The target was a 4'-phosphopantetheinyl transferase domain-containing protein from Pseudomonadota.

Target sequence: MPLPRRARAEPLARAWLAAQLGHDAITLPLSRTGRGRPQLGPPLDDADCSWSHSGEGLLVALGHRLRVGVDLEWLRPRPRAGELARRFFDPREADWLAARPPSTRTDAFIRLWCAKEAVLKAHGRGLSFGLDRLHIVIDDDGEPRLAGCDPALGAPADWQLRQLRPAPGYLGALAWRRPPAAPAA

Starting binder sequence: MKKLTKEEAKELLKKYGLVFDDILVIFMIEKNVIDTPDGFLFRQDFYNKDGDKKTLEIIFKNNGEVLAKEL

Predicted starting complex, target first:
């Protein structure tokens, strides 16, 4: 079945994932968990995937024997960034954001947001988890690191984060970890 | 355009810094994806690890073939 010119994110992600996995796109065992997270089933269940759509962009990740999450944000003004960070982020992040020059605050806010979203997506949680339950530190090169988190996410050291700048006008983040041990039942 | 094996396609993306550990990442701009009678054509810029920009043109065919060209 041909896809429309303005194809939806999932058909494009499915096509790319199928190509990378050497699988027919129509029968790719791609489903959603109860929380809506994409999941690859047998015989491809050694792989994990994540995608994020923003603006006209789509970011797709495929990991082997890793849990992965990506977030993509189209850069646009966020005049309430400081207010949102104060209400929903770790207080140390809100303080860090307030210390940024005003002209850089939208960029800085989006970097924190992307990193948090990528970790939550990789874990299989959504915004209801609470963005203040992760503490992201951005280094001088703009790279995020998980400095602290609720034990439900495991240990901060289990997580890897990368800032992505896939094209002009977009920021993103990639998060991954080794899969945790399978839960009992 | 050149027909690629799966390994050739992976190596092309790796050349442009879209590989992190055992993770492949792609960024696609929706309006740059064009339906063809037998698949999709997709063209956009990628940046390698050195920051060099290359424009790639990739076709995903319904029969599973992948073709690519650096522009």
């Amino acid at each position: 079945m041909p896809l429309p010119r303005r194809a939806r994110a999932e058909p494009l992600a499915r096509a790319w994932l199928a190509a990378q996995l050497g699988h027919d796109a129509i029968t790719l065992p791609l489903s959603r968990t109860g929380r809506g997270r994409p999941q690859l089933g047998p015989p491809l269940d050694d792989a994990d995937c994540s995608w994020s759509h923003s603006g006209e962009g789509l970011l797709v990740a495929l990991g082997h024997r890793l849990r992965v999450g990506v977030d993509l944000e189209w850069l646009r003004p966020r005049p309430r960034a400081g207010e949102l960070a104060r209400r929903f982020f770790d207080p140390r992040e809100a303080d860090w954001l307030a210390a940024r020059p005003p002209s850089t605050r939208t960029d800085a806010f989006i970097r924190l947001w992307c990193a948090k979203e990528a970790v939550l997506k990789a874990h299989g949680r959504g915004l209801s988890f609470g963005l203040d339950r992760l503490h992201i530190v951005i280094d001088d090169d703009g790279e995020p690191r998980l400095a602290g988190c609720d034990p439900a996410l495991g240990a901060p050291a289990d997580w890897q984060l990368r800032q992505l700048r896939p094209a002009p006008g977009y920021l993103g983040a990639l998060a991954w970890r080794r899969p945790p041990a399978a839960p009992a039942a | 355009m050149k027909k690629l094996t799966k390994e050739e396609a992976k190596e092309l993306l790796k050349k442009y810094g879209l590989v992190f550990d055992d993770i492949l990442v792609i960024f696609m701009i929706e309006k740059n994806v064009i339906d063809t009678p037998d698949g999709f054509l997709f063209r956009q810029d990628f940046y390698n690890k050195d920051g060099d920009k290359k424009t790639l043109e990739i076709i995903f065919k319904n029969n599973g073939e992948v073709l690519a060209k650096e522009l």

All structures and changes in binding were computed, not measured.

## Position 27

What replacing F with L at position 27 did, basically, was leave predicted binding as it was. In the binder's second strand, F27 lay against target G57, L59, L72, P166, A167 and Y170. Leucine exchanged Y170 for L58, while binder I29 reached Y170, so the ring appeared dispensable. The starting design remained the reference for comparison.

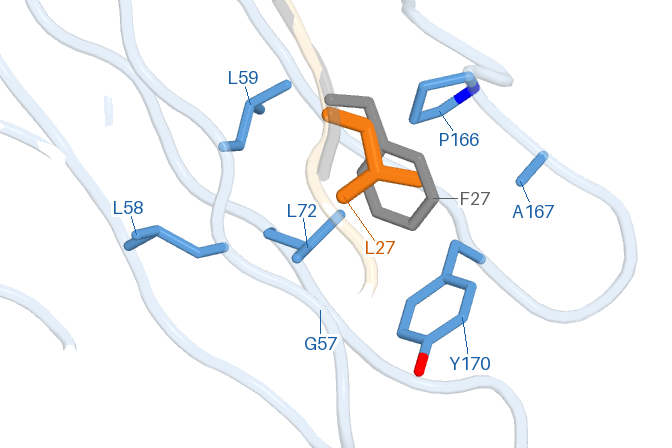
F to L at position 27 (old side chain gray, new orange), with target residues including L59, P166 and Y170 in blue. Here and below, any dashes link polar atoms that lie close in one sampled model; the text counts only contacts that most of the models share.

## Positions 6 and 27

Per the model, K to R at position 6 with F to L at position 27 probably left recognition of the target intact. Arginine, in the binder's first helix, lost lysine's contact with target G22, and L27 behaved as before. Neither replacement was kept.

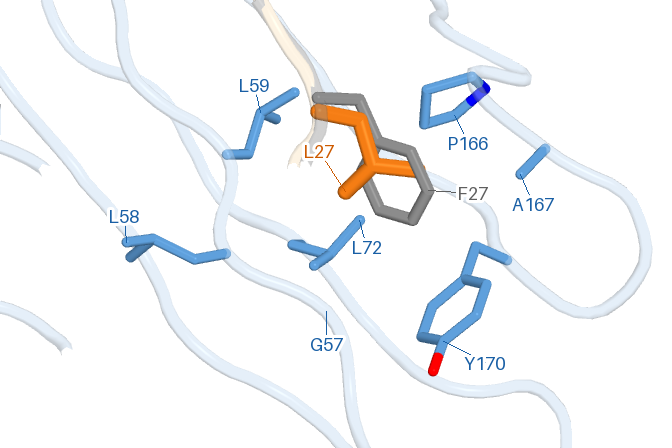
F to L at position 27, near target L58, L59 and P166.

## Positions 31 and 33

According to the prediction, K to F at position 31 with V to Q at position 33 made the binder no better or worse at holding the target. The loop residue F31 added target R5 and R8 to lysine's contact with E56, and Q33, like valine, rested on target L12. The wider contact brought no net benefit, and the reference stood.

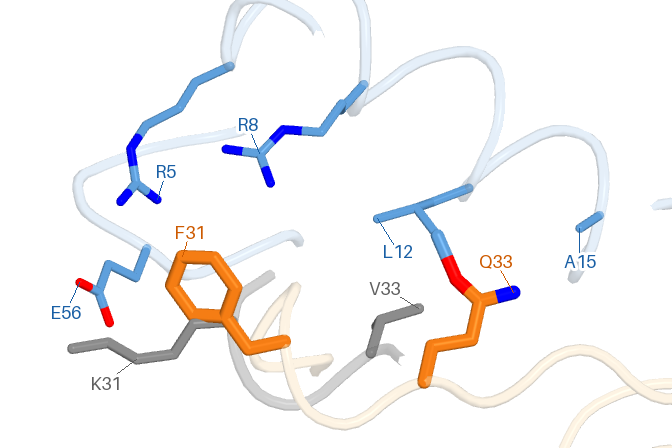
K to F at position 31 and V to Q at position 33, near target R5, R8, L12 and E56.

## Position 22

D to Q at position 22 was computed to be neutral and was not retained. Both versions of this loop residue formed a backbone hydrogen bond with target H64, an interaction that needs no particular side chain.

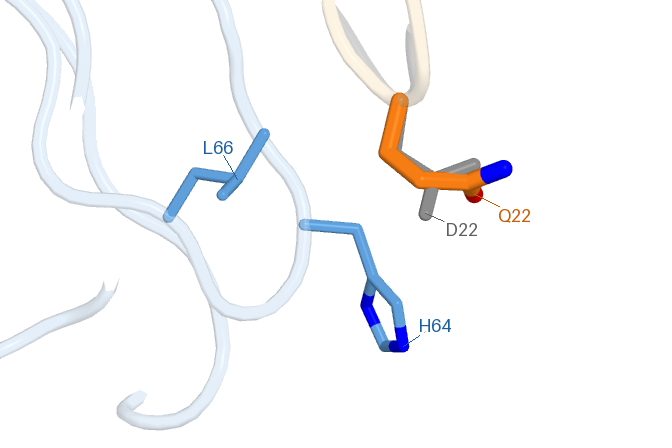
D to Q at position 22, beside target H64 and L66.

## Positions 13 and 27

What L to F at position 13 and F to V at position 27 did, basically, was boost predicted binding. In the first helix, L13 had only grazed target W16 and Q20, whereas phenylalanine settled against both. Valine kept only target P166 from the broad contacts of F27, while binder D21 and I23 gained target L66 and G63, respectively. The new ring plausibly helped, but the mutant did not separate the two replacements. It became the reference.

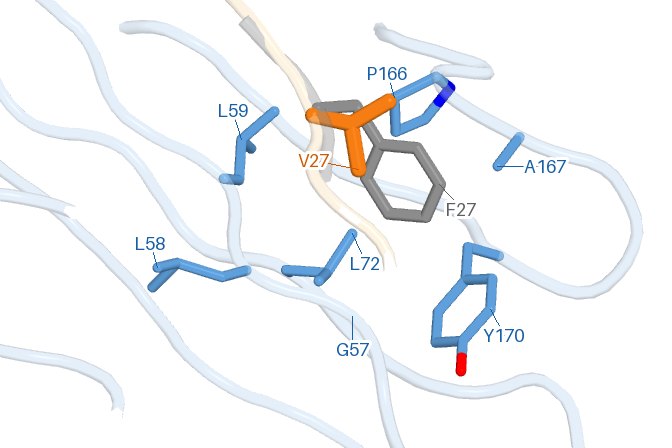
F to V at position 27, near target L59, P166 and Y170.

## Positions 13 and 26

Per the model, F to I at position 13 with I to L at position 26 probably impaired recognition severely. Isoleucine lost the ring's contacts with target W16 and Q20. L26, in the second strand, preserved both the packing on W16 and the backbone bond to target V60. This pointed toward position 13, although either replacement could have contributed. Both were discarded.

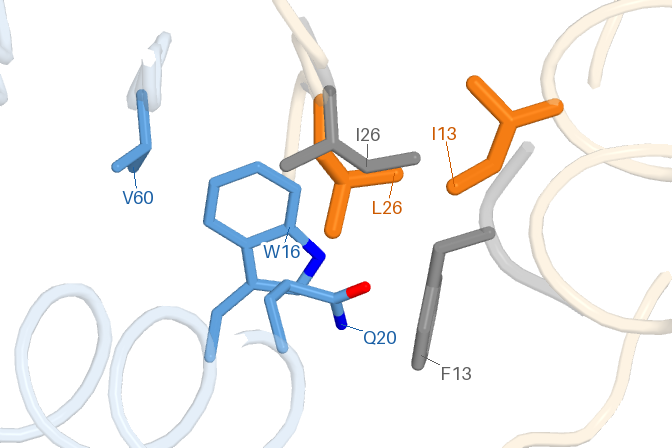
F to I at position 13 and I to L at position 26, near target W16, Q20 and V60.

## Position 6

According to the prediction, K to N at position 6 left the binder about as good at holding the target. Lysine had hydrogen-bonded to the backbone of target G22, whereas the shorter asparagine merely brushed A19 through G22. That bond seemed to matter little, and the reference was unchanged.

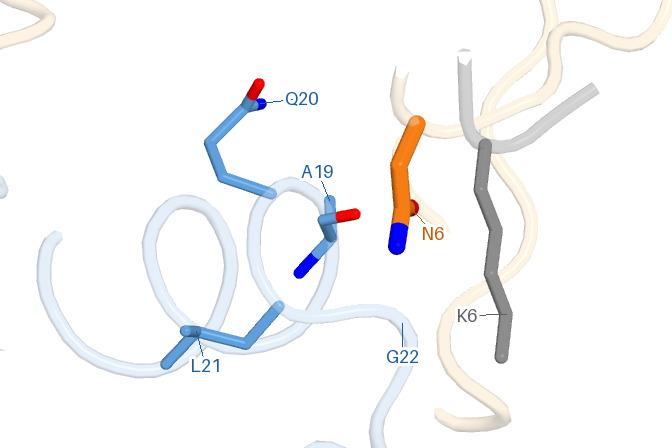
K to N at position 6, with the old binder overlaid on the new pose, near target A19 through G22.

## Position 32

N to V at position 32 was predicted to be unfavorable and was dropped. Neither residue made lasting contact with the target, yet binder D21 lost target L66 and binder V66 lost target A19. The contacts offered no direct explanation, though valine may have suited the loop's backbone less well.

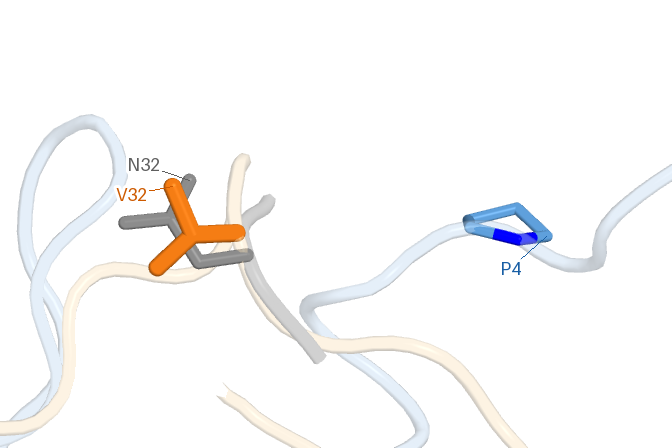
N to V at position 32, with target P4.

## Position 26

What I to K at position 26 did, basically, was reduce predicted binding sharply. Lysine still touched target W16 and bonded to V60 through its backbone, but binder F13, I23 and V25 lost target W16, G63 and A61, respectively. A charge was presumably poorly accommodated in this nonpolar setting. The mutant was rejected.

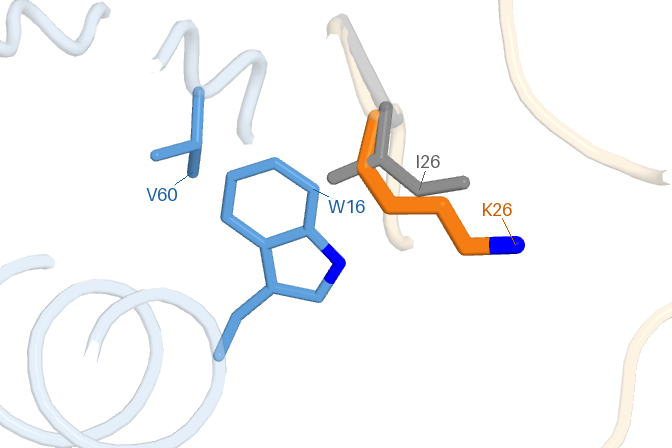
I to K at position 26, beside target W16 and V60.

## Position 18

Per the model, L to F at position 18 probably enhanced recognition of the target. From the binder's first strand, leucine had scarcely reached target L164, while phenylalanine lay against both L164 and P166. The larger ring likely covered more of this nonpolar surface, outweighing the loss of binder K6's hydrogen bond to target G22. This mutant became the reference.

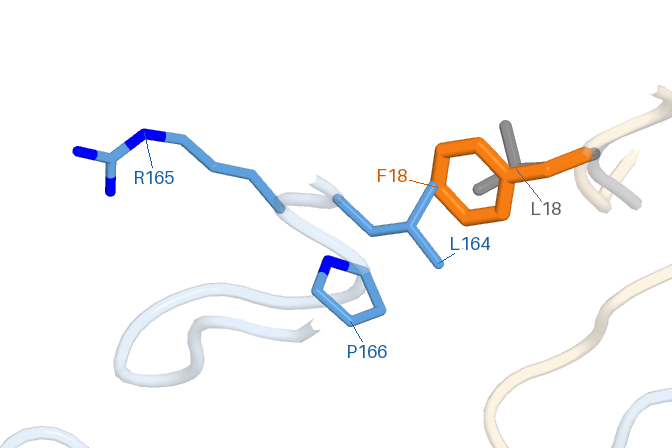
L to F at position 18, beside target L164, R165 and P166.

## Position 13

According to the prediction, F to K at position 13 made the binder much worse at holding the target. Lysine gave up the packing on target W16 for a hydrogen bond to Q20, and binder F18 and F20 lost target L164 and W176, respectively. An exposed polar bond was apparently a poor substitute for aromatic contact. F13 was retained.

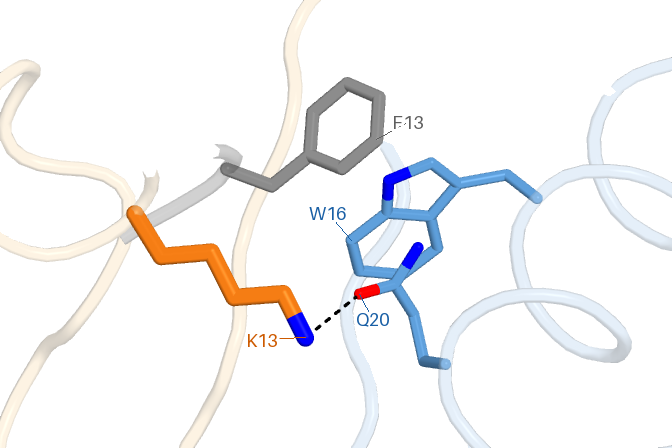
F to K at position 13, beside target W16 and Q20.

## Position 26

I to F at position 26 was computed to be favorable and was carried into the reference. Like isoleucine, phenylalanine contacted target W16 and formed the backbone bond with V60. Unchanged partners could not explain the gain, but a broad ring may have fitted the tryptophan better than an aliphatic or charged chain did.

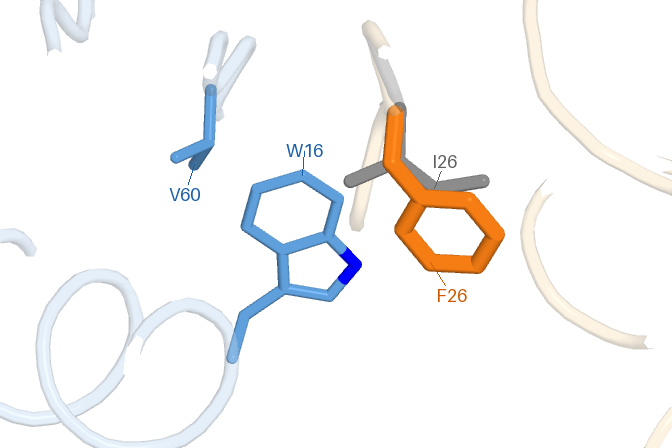
I to F at position 26, beside target W16 and V60.

## Positions 64 and 66

What G to H at position 64 and V to M at position 66 did, basically, was reduce predicted binding. Both lay in the binder's sixth strand. Histidine met target G22 and H23 where glycine had made only glancing contact, while methionine lost valine's packing on target A19. The added bulk may have displaced the binder, though neither replacement was tested alone. The reference stood.

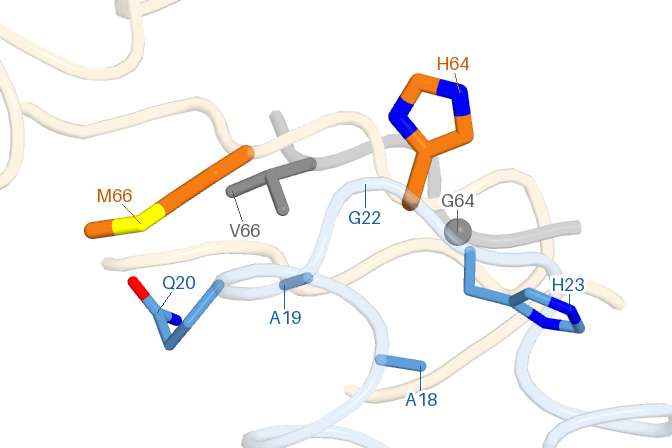
G to H at position 64 and V to M at position 66, near target A19, G22 and H23.

## Position 35

Per the model, D to E at position 35 probably left recognition intact. Aspartate, in the third strand, had only skimmed target R8, and glutamate found no steady partner despite its longer reach. Binder V33 lost its backbone hydrogen bond to R8 without evident cost. The replacement was not adopted.

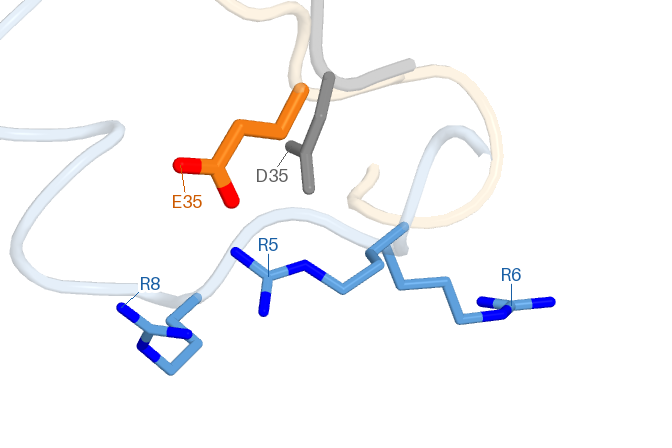
D to E at position 35, near target R5, R6 and R8.

## Position 9

According to the prediction, A to Q at position 9 neither improved nor weakened the binder's hold. Alanine, in the first helix, had made no stable contact, whereas glutamine touched target A19 and hydrogen-bonded to its backbone. The bond may simply have replaced one to water. A9 stayed.

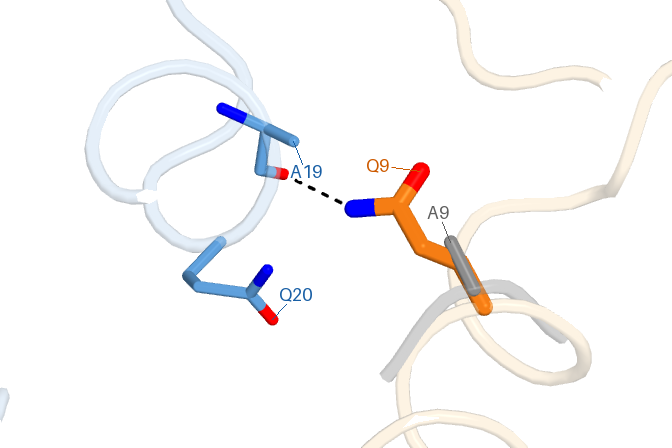
A to Q at position 9, near target A19 and Q20.

## Position 30

E to I at position 30 had no appreciable predicted effect. In this loop, isoleucine traded glutamate's hydrogen bond to target H53 for nonpolar contacts with L12 and L58, keeping the backbone bond to E56. Gain and loss perhaps balanced, and the reference was retained.

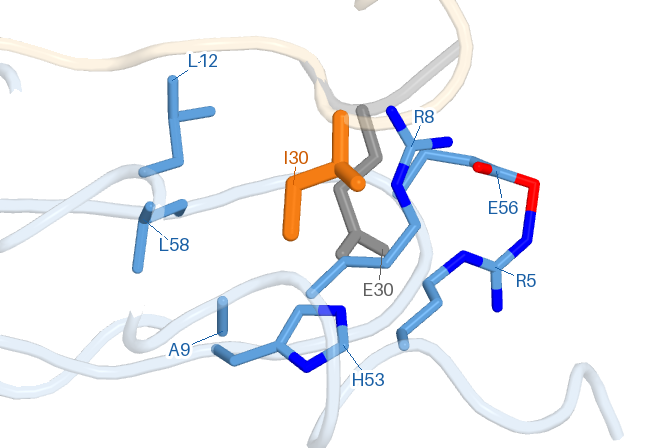
E to I at position 30, near target L12, H53, E56 and L58.

## The resulting design

The best design carried L to F at positions 13 and 18, I to F at position 26 and F to V at position 27. It was predicted to bind far better than the start, with a confidently modelled interface.

Final sequence: MKKLTKEEAKELFKKYGFVFDDILVFVMIEKNVIDTPDGFLFRQDFYNKDGDKKTLEIIFKNNGEVLAKEL

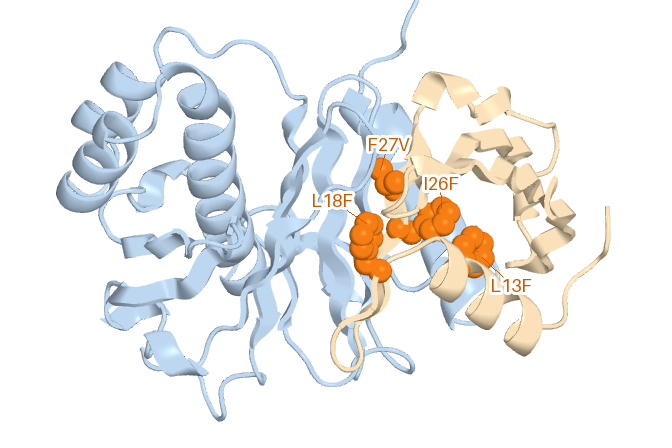
The final complex, with the target pale blue, the binder pale orange and the replaced side chains as orange spheres.

The predictions favored a binder that paired with a target strand and covered the nonpolar surfaces flanking it. Binder positions 22, 24, 26, 28 and 30 made backbone bonds to target H64, L62, V60, L58 and E56, respectively. On one side, phenylalanines at positions 13 and 26 were preferred against target W16. On the other, phenylalanine at position 18 was preferred against target L164 and P166, beside the untested binder residues F20 and I23 on target L174 and W176. Position 27 tolerated smaller nonpolar side chains, and the replacements tried at positions 6, 9, 22, 30, 31, 33 and 35 offered no advantage. The predictions argued against lysine at position 13 or 26, valine at position 32, and the combined enlargement of positions 64 and 66.